Designing a nanobody against a GreA/GreB family elongation factor

The target is a GreA/GreB family elongation factor from Comamonadaceae, possibly a single domain of it. The binder is a 119-residue nanobody.

Target sequence: MASLSYAERTLTQLDVARLSRRLPNDKSSPLVDWLDEATVVEATQVPDDLITMNSLFMVEDLQSGETKNIKICYPESADPAHGNISVLSPVGASFLGRRVGETVVWRSPQGKEHSALVKQVLFQPEACGDYAL

Starting nanobody: EVQLVESGGGVVQPGGSLRLSCAASGSILGISVYAWYRQAPGKQRELVALIPNEDFADSADSVKGRFTISRVNAKDTVYLQMNSLRPEDTALYYCYMTVIEGGRNLRYWGQGTLVTVSS

Predicted complex (target, then binder):
């Protein structure tokens, strides 16, 4: 591999504010590792292919080739059996702020590496003027 | 260009049911995702239900178990079955659709259909 570049995250100002109020004081979520370094944009200026809070998007698991839909949500709305993934989880924290075409890599709590390609953003609240979440 | 036309709104008593329909007309070339939004007087518009395909549906917590979204792709039509209606469900209900076509996200709103829940 010639070089590795750290993929930059892009978040809306509203999402940063809301997440900052929700972050626990512990280090149980990978989100705390990068949130302060994200590029911040106004919710009205969000690109159509950005994964924001409460976005629904399609991914392709790079090992199996299987596609699935994921919605990133706050912990109290999580329902992993139906694809509603907490933003505080390793999976949720790995996808938030990524864009279509990016390969996302994360590690399970057991240390196993997982990867997926972001295929499409199917629904983004900001795209329809929904900033209330 | 696509147009969305809602129907099925009306006045109903608490505990009653209504079925909203939204027919999409025009050429839909790509992946389509439908949603229902509602706006009560003096409140912001809120998401009610979302359906990216015939096999997956998600509803807002406030209506979960009472409202069911479905779609029939052959008719380009989405439905909202609303059961056990309450006065707080009174709102203007909007159909929303996004279409992913040739790498572009196209967005469409209907004109809304009014649901009034009162005795």
């Amino acid at each position: 591999m010639a070089s590795l570049s750290y993929a930059e995250r892009t978040l809306t100002q509203l999402d940063v504010a809301r997440l900052s109020r929700r972050l626990p004081n512990d280090k149980s979520s990978p989100l705390v590792d990068w949130l302060d370094e994200a590029t911040v944009v106004e919710a009205t200026q969000v690109p159509d292919d950005l994964i924001t809070m409460n976005s629904l998007f399609m991914v392709e698991d790079l090992q199996s080739g299987e596609t699935k839909n994921i919605k990133i949500c706050y912990p109290e709305s999580a329902d992993p059996a139906h694809g509603n993934i907490s933003v505080l989880s390793p999976v949720g924290a790995s996808f938030l702020g990524r864009r279509v075409g990016e390969t996302v890599v994360w590690r399970s709590p057991q240390g196993k590496e997982h990867s997926a390609l972001v295929k499409q953003v199917l629904f983004q609240p900001e795209a329809c003027g929904d900033y209330a979440l | 260009e696509v147009q969305l036309v809602e129907s099925g709104g009306g006045v109903v008593q608490p505990g009653g049911s209504l079925r909203l329909s939204c027919a999409a007309s025009g050429s839909i070339l790509g992946i389509s995702v439908y949603a229902w939004y509602r706006q009560a007087p003096g409140k912001q518009r809120e998401l009610v239900a979302l359906i990216p395909n015939e096999d997956f549906a998600d509803s807002a917590d406030s209506v979960k178990g009472r409202f069911t979204i479905s779609r029939v792709n052959a008719k380009d039509t989405v439905y909202l079955q609303m059961n056990s209606l309450r006065p707080e469900d009174t709102a203007l209900y909007y159909c929303y659709m996004t279409v992913i076509e040739g790498g572009r996200n196209l967005r469409y709103w209907g004109q809304g259909t009014l649901v009034t829940v009162s005795s």

The target site centres on exposed strand residues, including Leu56, Lys71, Gln120, Leu122 and Phe123, bordered by Ala127 and Cys128 in a helix and Asp48 and Asp130 in loops. The nanobody meets it with its binding loops (CDRs) and the framework residues Tyr37, Leu47 and Trp109. Numbering is sequential along each chain rather than by an antibody scheme.

All structures and outcomes here are computed, and nothing is measured in a lab. Each candidate mutates the nanobody and is compared with the parent sequence, the best design up to that point.

Candidate 1. Suppose D58Y+R107T is introduced. Is binding predicted to drop? Prediction: Yes, sharply. In the parent sequence, Asp58 in CDR2 forms a salt bridge with target Lys71, while Arg107 in CDR3 forms one with target Asp48 and hydrogen-bonds to the backbone of target Ala127. The mutations remove both charges, and no reliable complex emerges. Either loss could be responsible.

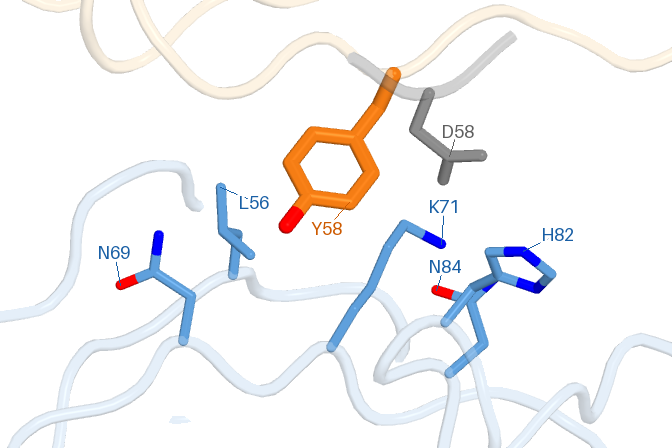
D58Y near target Leu56, Asn69, Lys71, His82 and Asn84, with the old side chain gray, the new one orange and target residues blue. In every panel, a dashed line is a polar contact in that particular model; the text goes by what most predictions agree on, which may be fewer bonds.

Candidate 2. Does A35L+T98I leave the nanobody binding better or worse than the parent sequence? Prediction: Much worse. Ala35 in CDR1 only grazes target Phe123, and Thr98 in CDR3 only grazes target Leu122. Larger hydrophobic side chains might fill such gaps, but the model cannot place this variant with confidence, so there may be little spare room.

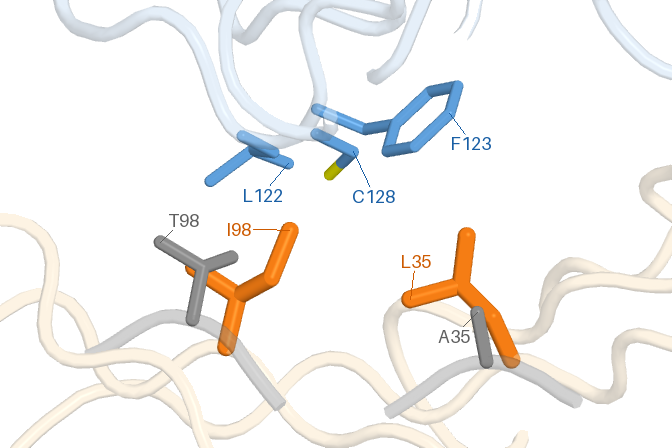
A35L+T98I beside target Leu122, Phe123 and Cys128.

Candidate 3. What about V33T: is it worth making? Prediction: Probably not; binding is expected to fall steeply. Val33 in CDR1 rests against target Leu122. Threonine has nearly the same shape but trades a methyl for a hydroxyl, and the docking becomes uncertain. A polar group seems a poor match for this greasy surface.

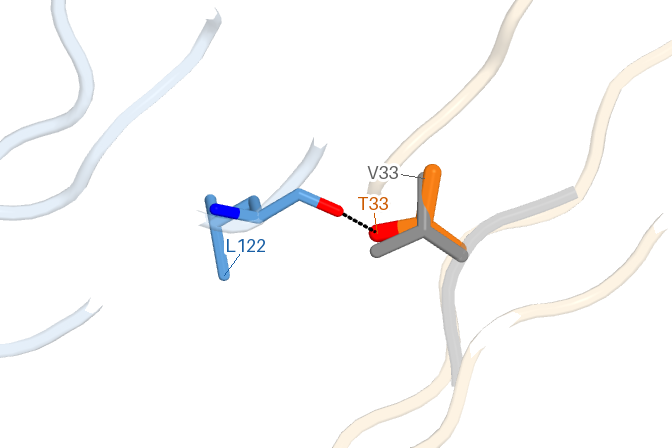
V33T next to target Leu122.

Candidate 4. Does the I100F variant gain or lose affinity? Prediction: It loses a great deal. Ile100 in CDR3 lies against target Gln120 and Leu122. Phenylalanine is also hydrophobic, yet no dependable binding mode is found, perhaps because its rigid ring is too bulky for this spot.

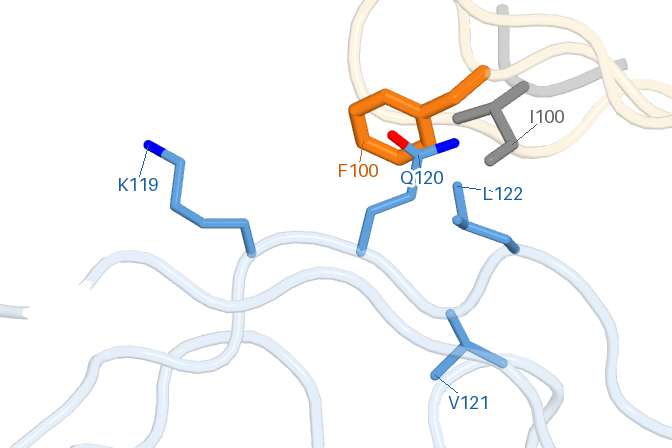
I100F along target Lys119, Gln120, Val121 and Leu122.

Candidate 5. Should Y96R+R107Y go into an affinity-maturation round? Prediction: No; it appears to undermine binding badly. Tyr96, at the base of CDR3, sits against target Phe123 and Cys128. The pair puts a charge on that nonpolar patch and removes the one facing target Asp48. Both could plausibly explain why the model settles on no clear complex.

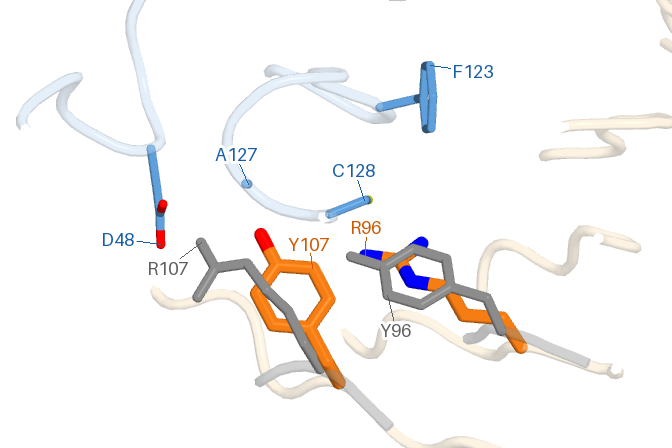
Y96R+R107Y among target Asp48, Phe123, Ala127 and Cys128.

Candidate 6. Assume L50V+F56L is made. Is binding expected to weaken? Prediction: Yes, greatly. In CDR2, Leu50 contacts target Leu56 and Phe123, and Phe56 also leans on target Leu56. Both replacements are smaller, which may leave this hydrophobic patch poorly covered, but the modelled pose is too uncertain to show it.

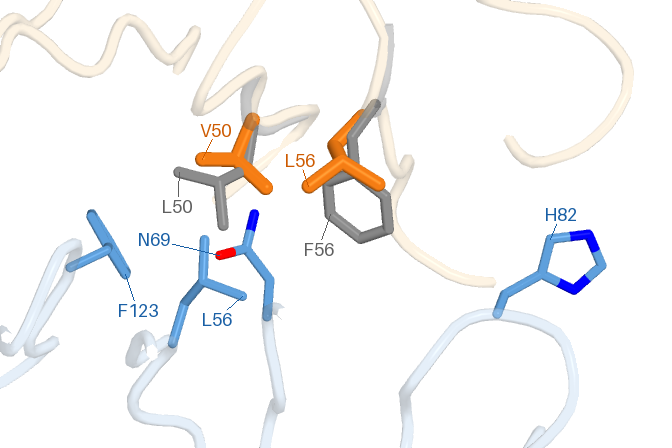
L50V+F56L laid onto the parent pose, near target Leu56, Asn69, His82 and Phe123.

Candidate 7. Is binding better or worse with D58S+I100V? Prediction: Better. Ser58 gives up the salt bridge and only brushes target Lys71. Val100 keeps the contact with target Gln120 but leaves target Leu122, which the nanobody's Ile31 now reaches. Smaller side chains may let the loops settle differently, though neither mutation can be credited separately. This becomes the parent sequence.

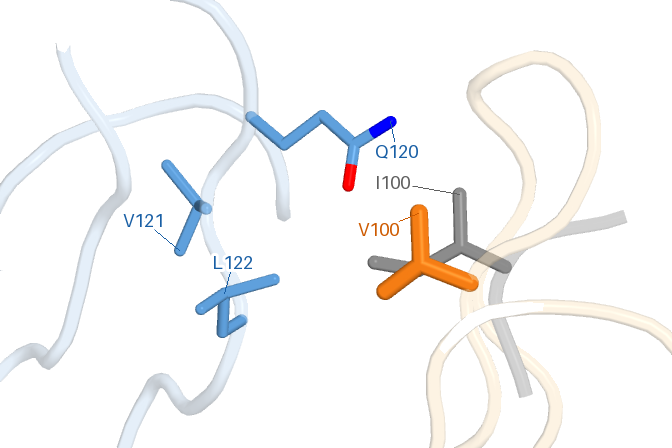
I100V beside target Gln120, Val121 and Leu122.

Candidate 8. Is Y96F+T98V worth trying? Prediction: Probably not; a large loss of binding is expected. Tyr96 contacts target Phe123 and Cys128, and Thr98 lightly touches target Leu122. Each mutation keeps the general shape but removes a hydroxyl, and no trustworthy pose remains. At least one hydroxyl may matter, although the parent's contacts with the target do not show why.

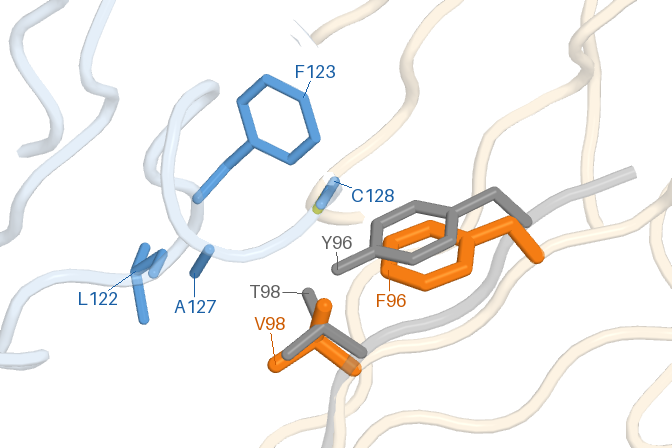
Y96F+T98V near target Leu122, Phe123, Ala127 and Cys128.

Candidate 9. Does F56M+N105V gain or lose affinity? Prediction: It gains. Phe56 has no stable target contact in the current parent, whereas flexible Met56 reaches target Asn69. In CDR3, Val105 trades the hydrogen bond from Asn105 to target Asp48 for packing against target Gln120. The nanobody's Val33 now meets target Leu56, and two hydrogen bonds appear: Thr98 to the backbone of target Leu122, and the Gly103 backbone to target Gln120. CDR3 seems better seated along the strand, and both mutations are carried forward.

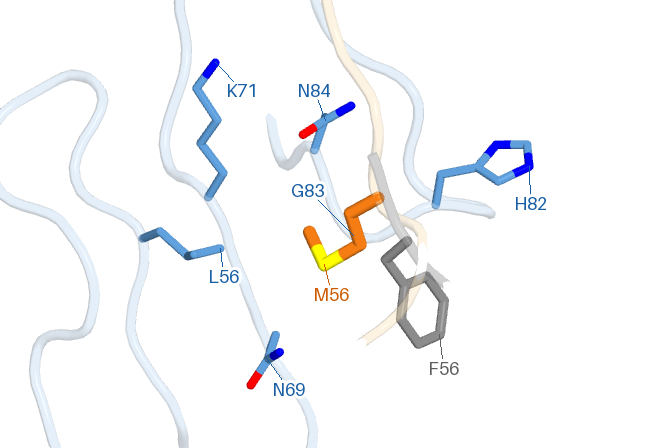
F56M among target Leu56, Asn69, Lys71, His82, Gly83 and Asn84.

Candidate 10. Does L50M+Y96F belong in the maturation round? Prediction: No; it seems to damage binding severely. Leu50 and Tyr96 both press on target Phe123, and changing them leaves the model without a convincing complex. Y96F also appears in candidate 8, which casts suspicion on it without isolating it.

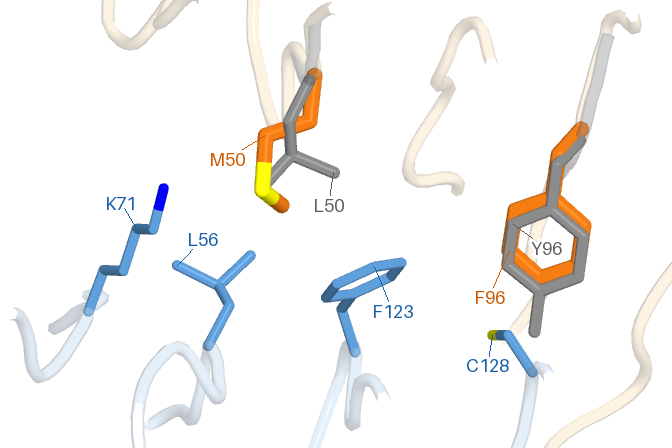
L50M+Y96F around target Leu56, Lys71, Phe123 and Cys128.

Candidate 11. If M56L+R107W is introduced, is binding predicted to drop? Prediction: Yes, by a wide margin. Leu56 in the nanobody touches target His82 instead of Asn69. Trp107 still lies against target Asp48, but a neutral ring cannot form a salt bridge, and the contact with target Ala127 goes. So does the hydrogen bond from Gly103 to target Gln120, suggesting a loosened CDR3.

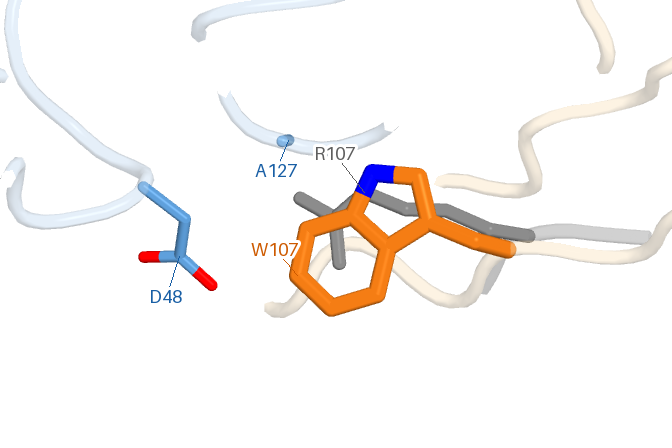
R107W beside target Asp48 and Ala127.

Candidate 12. Does S58G leave binding better or worse? Prediction: Better. Ser58 only skims target Lys71, and Gly58 has no lasting target contact, so contacts do not explain the gain. Glycine may relieve crowding or allow CDR2 a more comfortable backbone shape. The mutation joins the parent sequence.

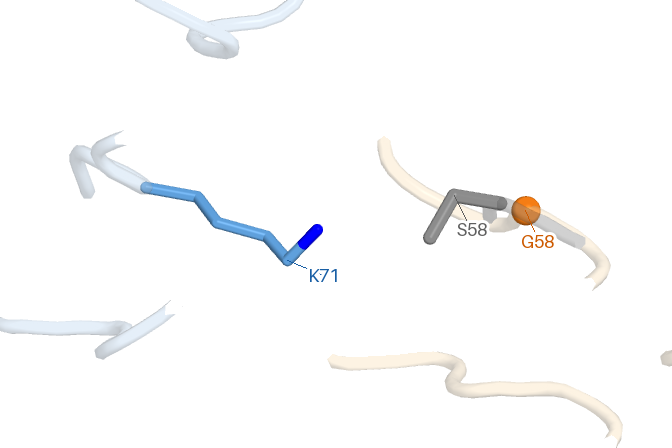
S58G near target Lys71.

Candidate 13. Would S32A+P52L be worthwhile? Prediction: Not for binding; little change is expected. Position 32 in CDR1 makes no consistent target contact either way. In CDR2, Leu52 keeps proline's contact with target Leu56 and adds target Asn69. Val33 moves from target Leu56 to Leu122, which Val100 also touches. The extra packing brings no clear benefit, so the parent stays.

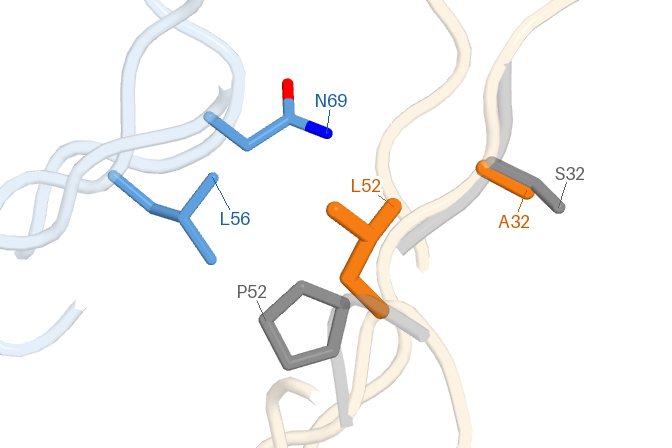
S32A+P52L, with target Leu56 and Asn69.

Candidate 14. Does the P52W variant gain or lose affinity? Prediction: It loses heavily. Trp52 keeps target Leu56 and adds Lys71 and Asn84, and the nanobody's Asn53 gains a hydrogen bond to target Asn69. But Ile31 leaves target Met58, Val33 moves from target Leu56 to Phe123, and Tyr37 loses its hydrogen bond to target Asp130. The large ring appears to win local contacts by disturbing the wider fit.

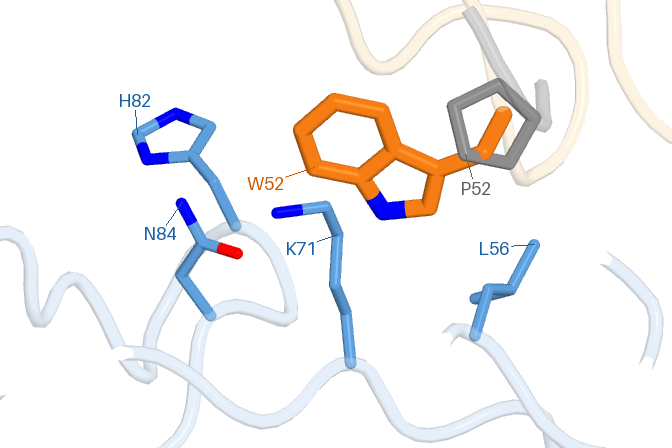
P52W against target Leu56, Lys71, His82 and Asn84.

Candidate 15. Should S32A+A57I enter the maturation round? Prediction: No; it seems to weaken binding. Neither original residue holds a contact with the target, and Ala32 adds none. Ile57 in CDR2 just reaches target Asn84, while Val105 loses target Gln120. The added bulk may nudge the nanobody out of place.

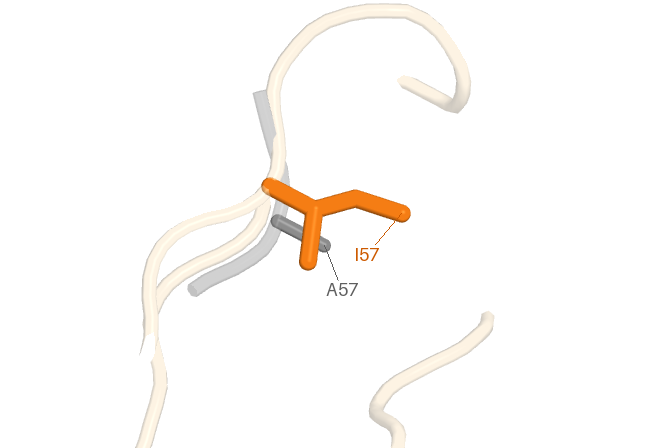
A57I, with no target residue close enough to be drawn.

Candidate 16. Suppose I28T+A57I is made. Is binding expected to fall? Prediction: Yes, steeply. Position 28 in CDR1 stays clear of the target, but Ile57 now meets target Lys68 and the pose shifts. Ser59 reaches target His82, and Asp61 forms a salt bridge with target Lys71. In exchange, Ile31, Val33 and Leu50 lose target Met58, Leu56 and Lys71, respectively. The new contacts apparently cannot replace that packing.

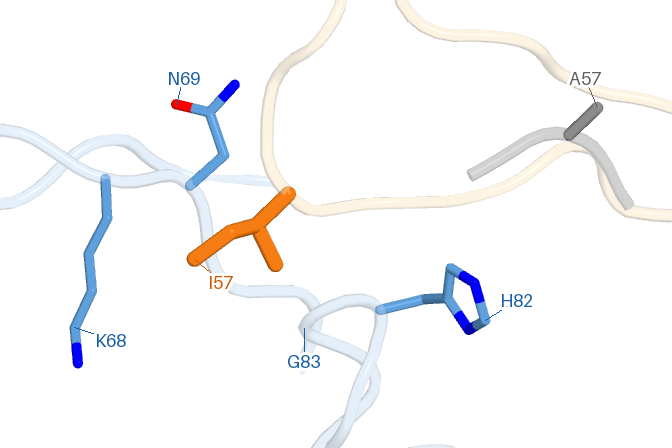
A57I with the old binder laid onto the new pose, near target Lys68, Asn69, His82 and Gly83.

Candidate 17. Is binding better or worse with S32A+N53T? Prediction: Far worse. Ser32 has no regular target contact and Asn53 in CDR2 only grazes target Asn69, yet the variant cannot be docked reliably. The contacts offer little explanation. Since S32A is tolerated in candidate 13, a change in CDR2 shape from N53T is the likelier guess.

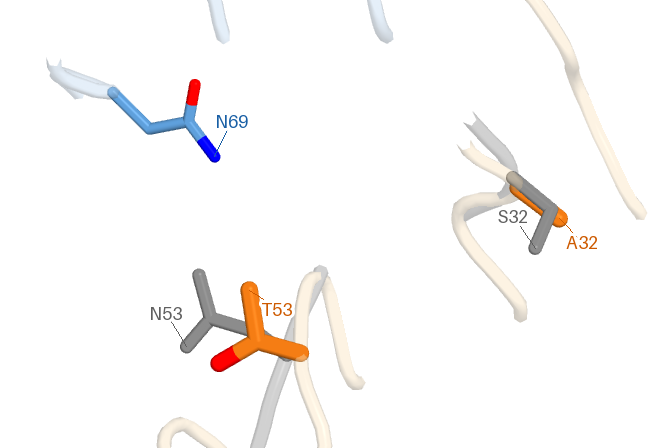
S32A+N53T laid onto the parent pose, near target Asn69.

Candidate 18. Is E101R+R107H worth adding? Prediction: Probably not; binding is expected to decline sharply. Position 101 in CDR3 makes no stable target contact with either charge. His107 keeps target Ala127 but, being shorter and mostly neutral, loses the salt bridge to target Asp48. Gly103 and Val105 both let go of target Gln120, again suggesting that CDR3 has lost an anchor.

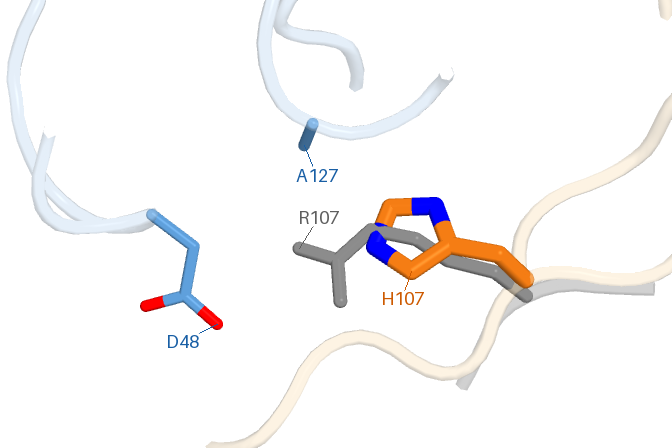
R107H beside target Asp48 and Ala127.

The best design overall is candidate 12, which carries F56M+D58G+I100V+N105V. It is predicted to bind far better than the starting nanobody, with a confidently modelled interface.

Final nanobody: EVQLVESGGGVVQPGGSLRLSCAASGSILGISVYAWYRQAPGKQRELVALIPNEDMAGSADSVKGRFTISRVNAKDTVYLQMNSLRPEDTALYYCYMTVVEGGRVLRYWGQGTLVTVSS

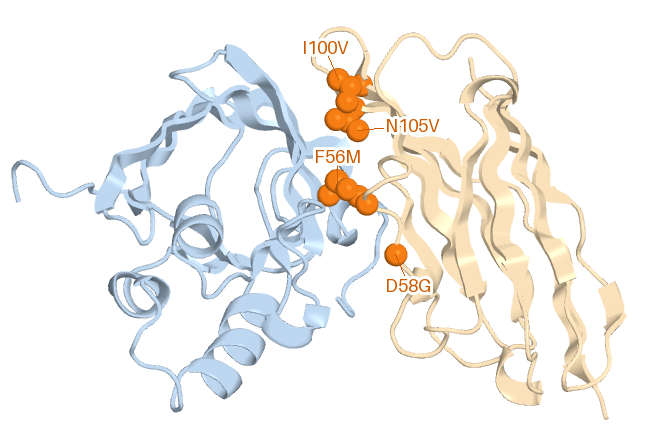
The whole final complex, with the target pale blue, the nanobody pale orange and side chains that differ from the start as orange spheres.

What does this target want? The predictions favor close-fitting hydrophobic side chains over its strands: the nanobody's Ile31 on target Met58 and Leu122, Val33 and Pro52 on target Leu56, and Leu50 and Tyr96 on target Phe123. Framework Tyr37 and Trp109 cover target Cys128, with Tyr37 also hydrogen-bonding to target Asp130. In CDR2, flexible methionine at 56 and glycine at 58 are favored, and the starting salt bridge to target Lys71 is dispensable.

In CDR3, the predictions favor compact valines at 100 and 105 against target Gln120, hydrogen bonds from Thr98 and Gly103, and a long, positive Arg107 facing target Asp48. They argue against a polar threonine at 33 and bulky rings at 52 or 100. Every candidate that replaces Tyr96 or Arg107, or enlarges Ala57, also fares worse, though each includes a second mutation, so those warnings are less certain.